# Substitutions in a nanobody designed against a DUF1573 domain-containing protein

The target is a DUF1573 domain-containing protein from *Seonamhaeicola sediminis*.

Target sequence: MRLKILNKIGFFLLILIGCNSDYPEISFSQKIIDIGEIKRDTIIDVSFKFKNIGKEILIIKRITTDCHCTVPKDYVKRIEPNRKGEIKISYHSRGYGYFEQLISVFSNSQKNEELLILKGTVIREN

Starting nanobody, numbered sequentially along the chain: QVQLQESGGGLVQAGGSLRLSCAASGNISSINSMGWYRQAPGKEREFVAAISSGGTTLYADSVKGRFTISRDNAKNTVYLQMNSLKPEDTAVYYCASINGRYWGQGTQVTVSS

The predicted pose of the binder on its target:
Amino acid sequence: MRLKILNKIGFFLLILIGCNSDYPEISFSQKIIDIGEIKRDTIIDVSFKFKNIGKEILIIKRITTDCHCTVPKDYVKRIEPNRKGEIKISYHSRGYGYFEQLISVFSNSQKNEELLILKGTVIREN
Amino acid sequence: QVQLQESGGGLVQAGGSLRLSCAASGNISSINSMGWYRQAPGKEREFVAAISSGGTTLYADSVKGRFTISRDNAKNTVYLQMNSLKPEDTAVYYCASINGRYWGQGTQVTVSS
């Protein structure tokens, strides 16, 4: 009976102590960028700027998009604590009207995945 | 082909809550990330919230802290819990794939003062 009680108390204490907070942490200045009105068949480069506000080296593992129109450019994969980085995206406008494109950024941060949105409107101009 | 069906809209007093549901059917393997959008009369459609297949979320600033997006992958359903509703939240709410390929028909949310 004493051993069972001690084990339960020990288990709760381990849970309450929790995990160490020494992780890289990615902090974007903007997660949603509106590039406004653009013409069809235009290539626009857009930058999502961030900082590693954690205490460990941030490693960007991969960047995925849902569309061939939205392509990640070369980026620095390792960002030291308190250093800035950026995710550059090249967007090629193909259709007309309002668009939104999702970008997923995977890293060794505690959250693992960050979502970014690029939006705008493709207009017809004479 | 994917079909998206919203439900849970209605009339609610300011400060109240509603829960929207979006059931996906068909070839759902062609969609990864889902979201909620809204359009008030005379305004452009705006982003409300998004959720990835892995459960990562993103919110518009205007709803952060009041709205919660979630998903049940086993049921192929995405939810929007809307708390502390304001008259300015009045709109038709749409469920959509984030790439804009698939849209529901929308559900009306009306918040009275």

All structures and binding effects described here are computed, and none is measured.

## 1. T56R

Binder Thr56, in CDR2, hydrogen-bonds to target Glu113 and rests against both that residue and Leu115. With T56R applied, binding to the target is presumably reduced, and the parent sequence is retained. The mutant has no reliably predicted binding mode. Although arginine could in principle pair with the glutamate, its long side chain may not fit this close to the target.

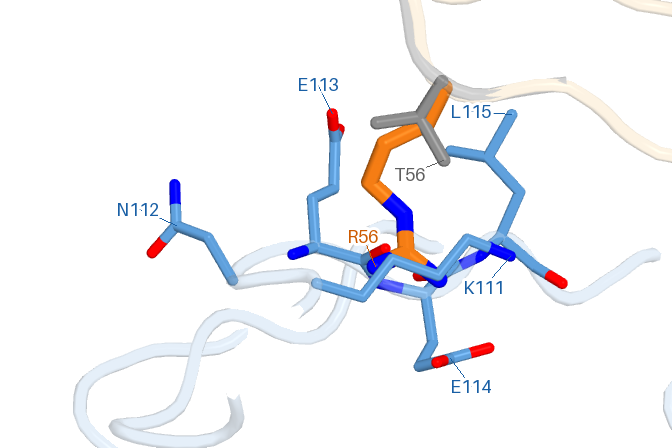
T56R overlaid on the parent pose near target Lys111, Glu113 and Leu115, with the old side chain in gray, the new one in orange and target residues in blue. Throughout, dashed lines are the polar contacts of just the one model drawn; some don't hold up in repeat predictions, and the text doesn't count them.

## 2. Y59L

Binder Tyr59, in CDR2, only grazes target Ile32. The Y59L mutant gives predicted affinity parity with the parent sequence and is not adopted. Leu59 makes no persistent contact with the target, which suggests that the tyrosine's marginal contact contributes little.

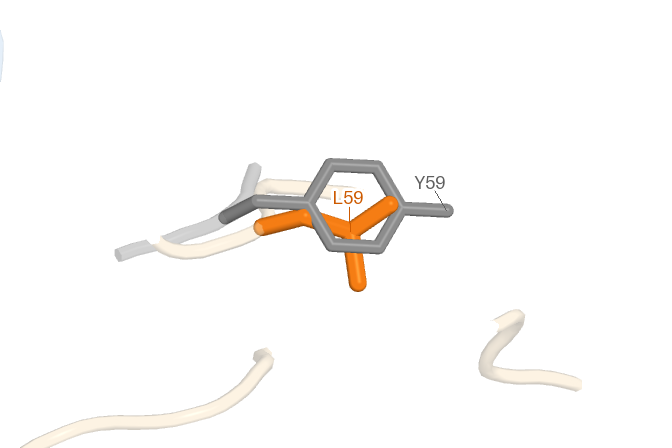
Close-up of Y59L, with no target residue near enough to be drawn.

## 3. G54R

Binder Gly54, in CDR2, has no consistent contact with the target. G54R appears to improve binding in the model, and the mutant becomes the parent sequence. Arg54 forms a salt bridge with target Glu113, hydrogen-bonds to Ser104 and lies against Phe106. A long, positively charged side chain probably suits this spot because it can reach an acidic group and its neighbors across a gap that glycine leaves empty.

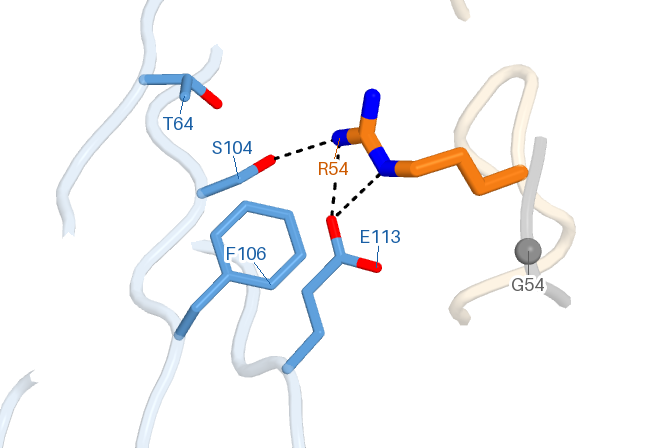
G54R with target Thr64, Ser104, Phe106 and Glu113.

## 4. L58T

Binder Leu58, in CDR2, sits against target Lys31, Ile32, Leu115 and Ile117. For the L58T mutant, we would expect binding to be much weaker than that of the parent sequence, which is kept. No dependable complex emerges. Threonine is shorter and more polar than leucine, so it likely leaves this largely hydrophobic patch poorly covered.

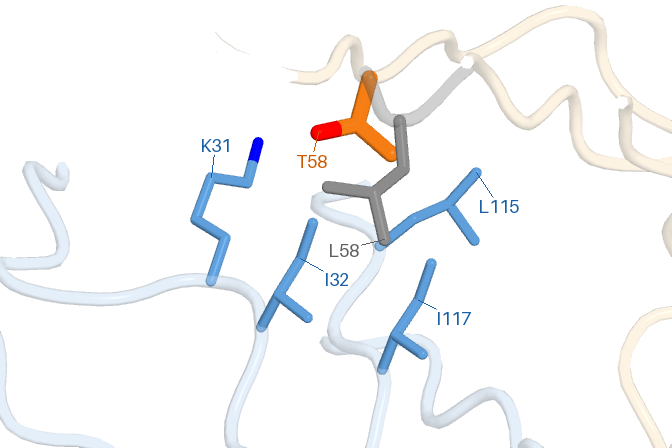
L58T with target Lys31, Ile32, Leu115 and Ile117.

## 5. T56A

Binder Thr56 lies against target Glu113 and Leu115 and donates a hydrogen bond to the glutamate. With T56A applied, binding is presumably enhanced, and the substitution is carried forward.

Ala56 gives up the hydrogen bond but still contacts both target residues. Binder Ser52 regains a hydrogen bond to target Glu113 that it had in the starting design, while binder Arg54 loses its bond to target Ser104. The threonine hydroxyl thus seems dispensable, and a smaller side chain may let the loop settle more comfortably.

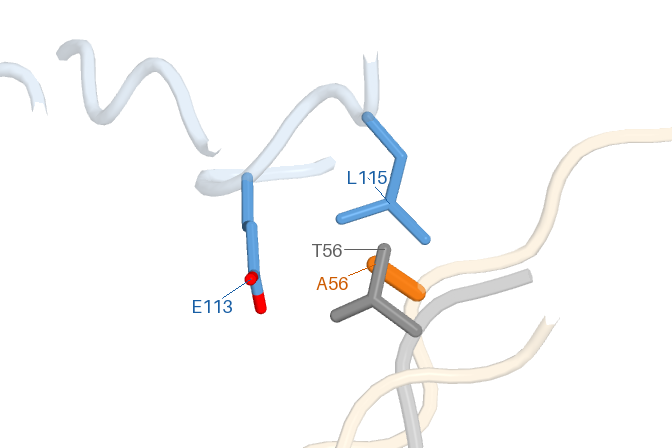
T56A with target Glu113 and Leu115.

## 6. A50G

Binder Ala50, in CDR2, makes only glancing contact with target Leu115. The A50G mutant shows a predicted affinity loss and is set aside. Gly50 retains the same faint contact, so the contacts do not explain the result. Glycine may instead loosen the backbone that supports the binding loop.

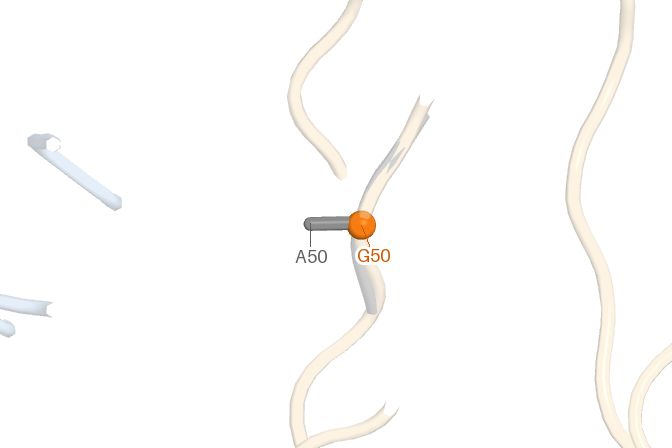
Close-up of A50G, with no target residue within drawing range.

## 7. S33A and A56E

Binder Ser33, in CDR1, brushes target Leu102, while binder Ala56 rests on target Glu113 and Leu115. Together, S33A and A56E appear to impair modelled binding severely, and neither is kept.

The nanobody shifts on the target. Ala33 still brushes Leu102, and Glu56 contacts Glu113 and Leu115 while forming a salt bridge with target Lys111. Placing a larger, acidic residue beside target Glu113 could outweigh that new pairing, although the effects of the two substitutions cannot be separated.

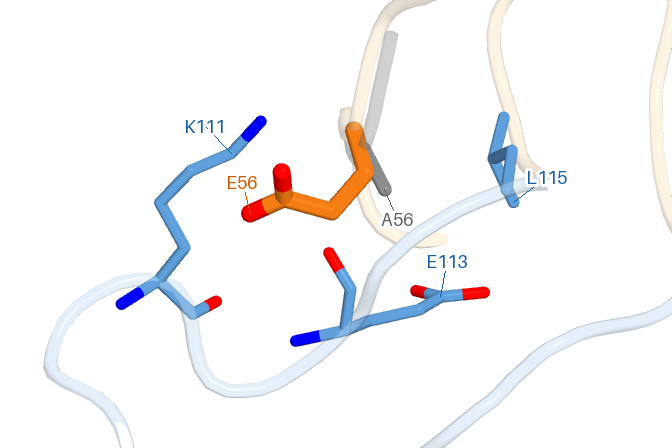
A56E with target Lys111, Glu113 and Leu115.

## 8. R54F

Binder Arg54 pairs with target Glu113 and leans on Phe106. For the R54F mutant, we would expect weaker binding than for the parent sequence, so arginine stays. Phe54 preserves the contact with target Phe106 but cannot form the salt bridge. Contact between the aromatic rings apparently does not make up for the lost charge pair.

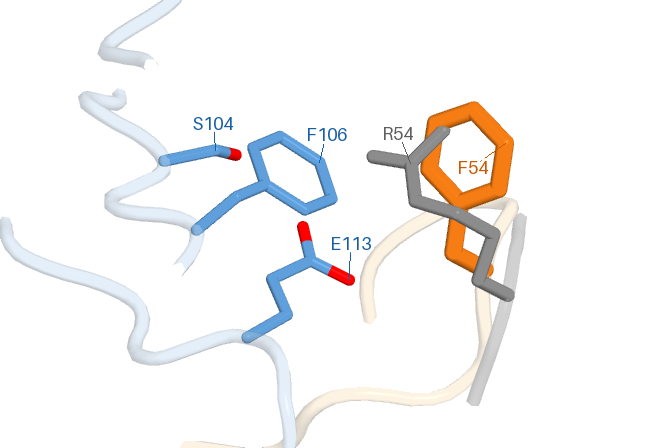
R54F with target Ser104, Phe106 and Glu113.

## 9. S52F

Binder Ser52, in CDR2, hydrogen-bonds to target Glu113 and sits against Leu115. With S52F applied, binding is presumably greatly reduced, and the parent sequence is unchanged. The model finds no convincing placement for the mutant. A rigid phenyl ring probably crowds the site, and it offers the glutamate no hydrogen-bond donor.

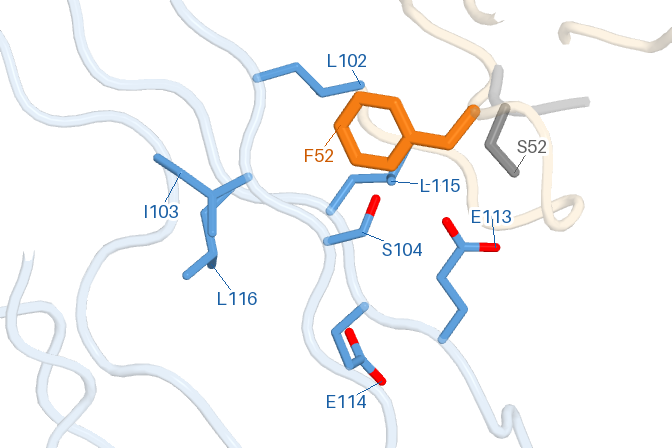
S52F overlaid on the parent pose near target Leu102, Ser104, Glu113 and Leu115.

## 10. R54Y

Binder Arg54 contacts target Phe106 and is salt-bridged to Glu113. The R54Y mutant gives a predicted affinity loss and is not retained. Tyr54 lies against both target residues, and binder Ile51's neighbor across the CDR2 hairpin, Leu58, picks up a contact with target Leu116. The salt bridge is gone, however. As with phenylalanine, this suggests that charge matters more at position 54 than additional surface contact.

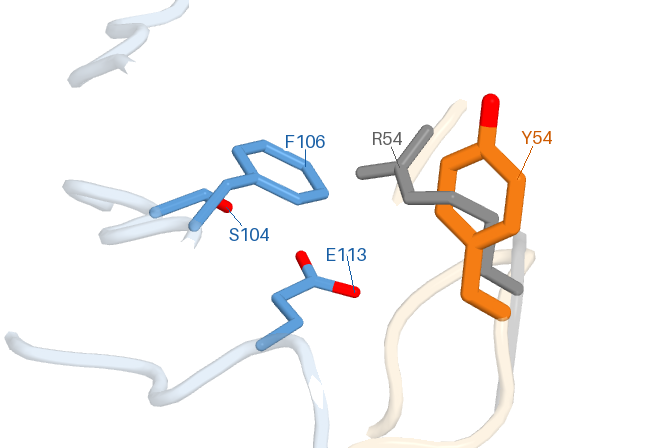
R54Y with target Ser104, Phe106 and Glu113.

## 11. A50V and I51L

Binder Ala50 and Ile51, both in CDR2, each skim target Leu115. Combined, A50V and I51L appear to have essentially no effect on predicted binding, and the parent sequence stands. Val50 lightly touches target Leu102, Leu115 and Ile117, whereas Leu51 has no lasting contact. These peripheral positions may tolerate modest hydrophobic changes, though opposing effects could also cancel.

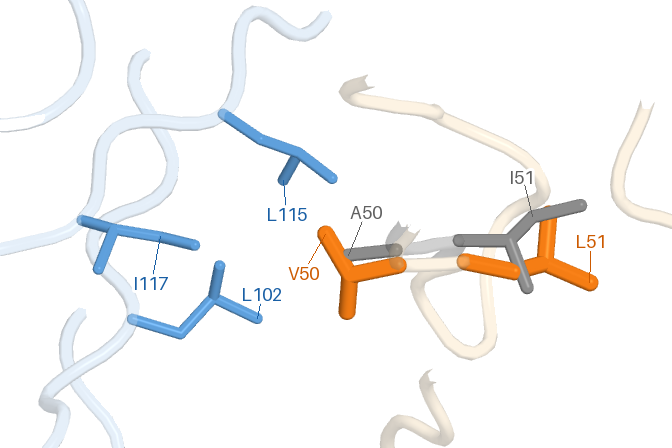
A50V and I51L with target Leu102, Leu115 and Ile117.

## 12. A56R

Binder Ala56 fits against target Glu113 and Leu115. For the A56R mutant, we would expect far weaker binding than for the parent sequence, and alanine is kept. As in mutant 1, arginine here yields no trustworthy binding mode. Long side chains of either charge have now fared poorly at position 56, glutamate as part of a double substitution, which points to limited space as the likely cause.

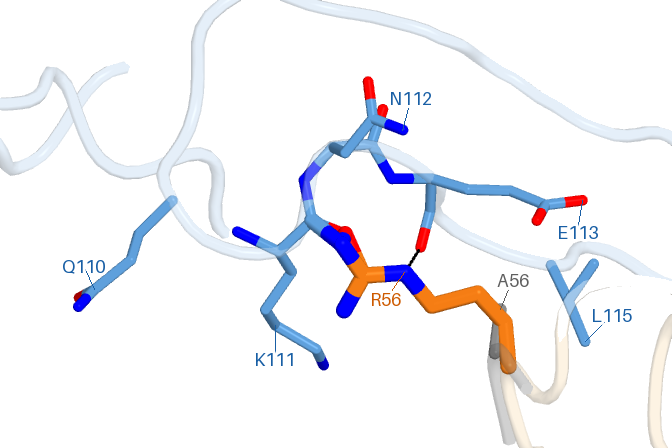
A56R with target Gln110, Lys111, Asn112, Glu113 and Leu115.

## 13. L58I

Binder Leu58 covers target Lys31, Ile32, Leu115 and Ile117. With L58I applied, binding is presumably enhanced, and this mutant becomes the parent sequence. Ile58 keeps all of these contacts and also reaches target Leu116. Its shape may match the patch more closely. Since threonine shares isoleucine's branching near the backbone, branching alone seems insufficient without nonpolar bulk.

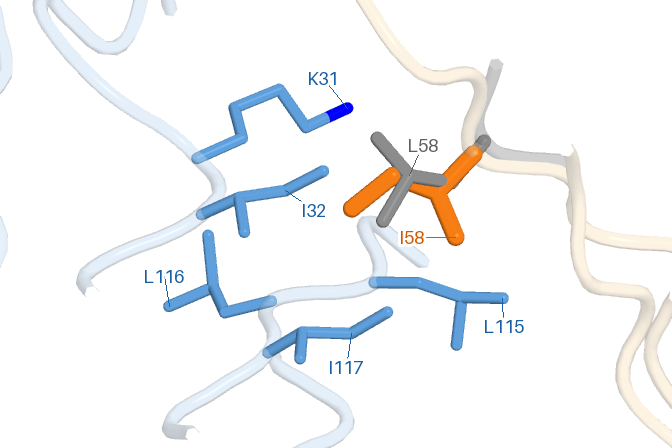
L58I with target Lys31, Ile32, Leu115, Leu116 and Ile117.

## 14. S52R and I98R

Binder Ser52 hydrogen-bonds to target Glu113 and contacts Leu115, while binder Ile98, in CDR3, rests on target Leu102. The mutant carrying S52R and I98R shows a predicted affinity gain, and both substitutions are carried forward.

Arg52 forms salt bridges with target Asp66 and Glu113, hydrogen-bonds to Ser104 and lies along Leu102 and Leu115. Arg98 sits against target Glu100 and forms a salt bridge with it. The pair probably complements the acidic residues bordering the hydrophobic patch, but neither substitution can be credited individually.

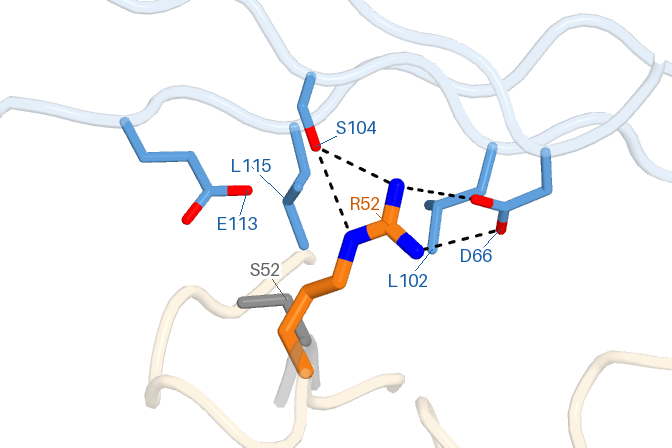
S52R with target Asp66, Leu102, Ser104, Glu113 and Leu115.

## 15. R52W

Binder Arg52 links target Asp66, Glu113 and Ser104 and runs alongside Leu102 and Leu115. R52W appears to impair predicted binding severely and is discarded. The mutant cannot be placed on the target with confidence. Arginine is also large, so size alone is an unlikely explanation. Tryptophan's broad, rigid ring probably fits poorly, and it has no charge to offer the acidic residues.

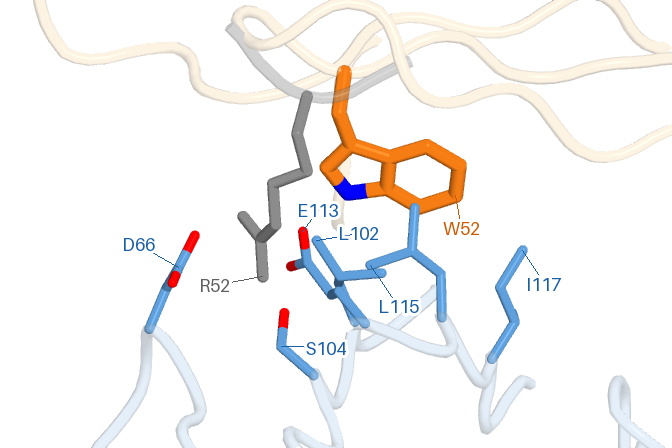
R52W with target Asp66, Leu102, Ser104, Glu113, Leu115 and Ile117.

## 16. T57S

Binder Thr57, in CDR2, has only slight contact with target Leu115. For the T57S mutant, we would expect binding on par with the parent sequence, which remains in place. Ser57 keeps the same light touch, suggesting that the threonine methyl group adds little to the interface.

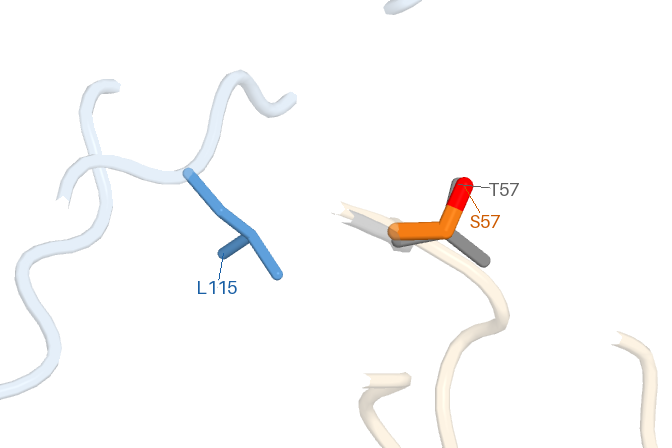
T57S with target Leu115.

## 17. R54L

In the current parent sequence, binder Arg54 engages the target through its salt bridge with Glu113. With R54L applied, binding is presumably reduced, and the substitution is dropped.

Leu54 makes no sustained target contact. Binder Arg52 also loses its salt bridge with target Asp66 and its hydrogen bond to Ser104. Arg54 may therefore help position its neighbor as well as supply a charge that leucine, phenylalanine and tyrosine all lack.

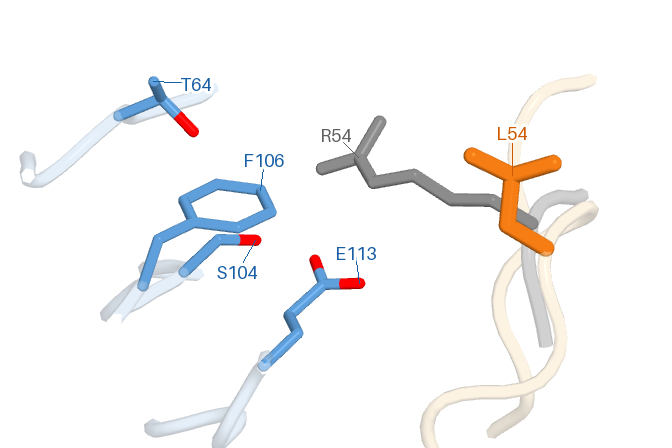
R54L with target Thr64, Ser104, Phe106 and Glu113.

## 18. R52F

Binder Arg52 makes polar contacts with target Asp66, Glu113 and Ser104 and nonpolar ones with Leu102 and Leu115. The R52F mutant shows a large predicted affinity loss, so the parent sequence is retained. No well-defined complex is obtained, as with Phe52 in mutant 9. The site seems to accept a small or flexible hydrogen-bond donor but not an aromatic ring.

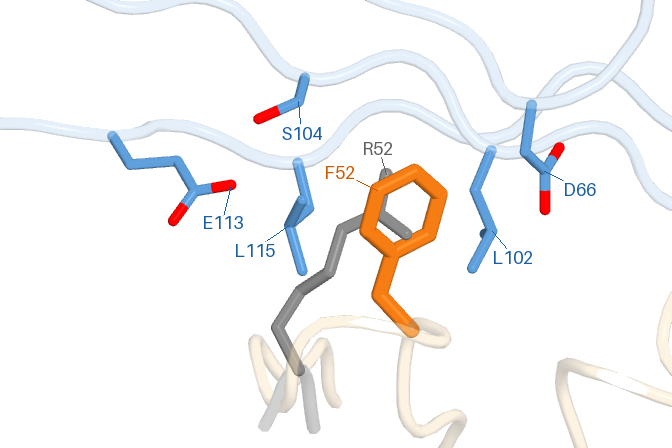
R52F with target Asp66, Leu102, Ser104, Glu113 and Leu115.

## 19. Y59L

Binder Tyr59 still only skims target Ile32, now next to binder Ile58. Y59L appears to leave predicted binding essentially unchanged and is not adopted. Leu59 also skims target Ile32. Together with mutant 2, this suggests that position 59 lies at the edge of the interface, where either side chain serves.

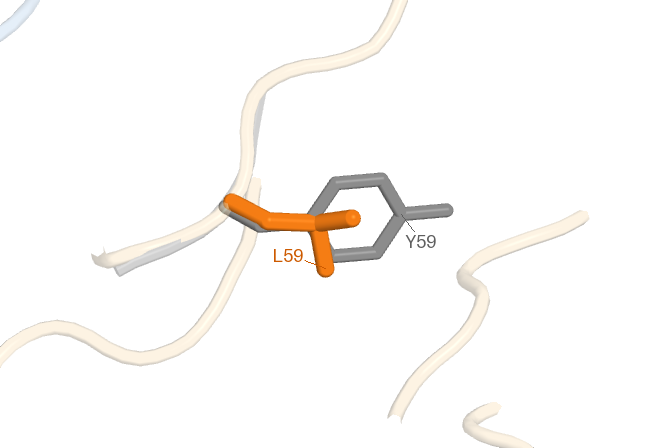
Close-up of Y59L, with no target residue close enough to be shown.

## Final design and target preferences

The best design is mutant 14, which carries S52R, G54R, T56A, L58I and I98R. Its interface is modelled with confidence, and its predicted binding is far stronger than that of the starting nanobody.

Final sequence: QVQLQESGGGLVQAGGSLRLSCAASGNISSINSMGWYRQAPGKEREFVAAIRSRGATIYADSVKGRFTISRDNAKNTVYLQMNSLKPEDTAVYYCASRNGRYWGQGTQVTVSS

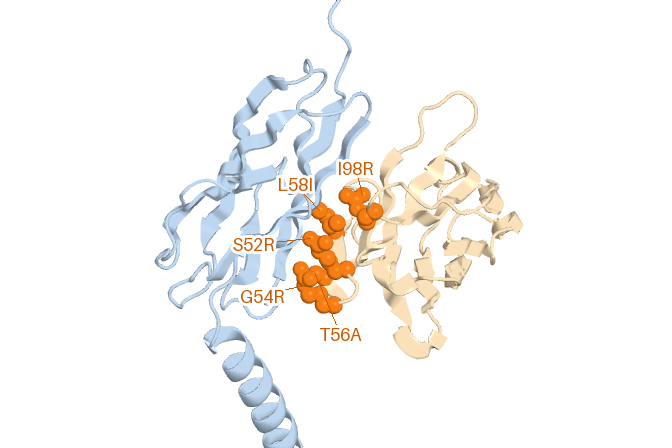
The final complex, with the target in pale blue, the binder in pale orange and side chains that differ from the start as orange spheres.

The predictions favor a binder that covers the target's hydrophobic patch and meets the surrounding acidic residues with positive charge. Binder position 58 is best served by a sizeable aliphatic side chain, preferably isoleucine, against target Ile32, Leu115, Leu116 and Ile117. Framework Phe47 of the binder also covers target Ile32 and Ile117, and framework Tyr37 hydrogen-bonds to target Glu100, although neither was varied.

Arginine is favored at binder position 54, facing target Glu113. It is also favored at positions 52 and 98, which were introduced together and pair with target Asp66 and Glu113, and with Glu100, respectively. Binder position 56 does best with a small side chain, alanine, against target Glu113 and Leu115. Conservative changes at binder position 57, and leucine at 59, make little difference.

The predictions disfavor aromatic rings at binder position 52, uncharged replacements for Arg54, long side chains at 56, a small polar residue at 58 and glycine at 50. Positive charge is expected to help only where there is room for the side chain that carries it.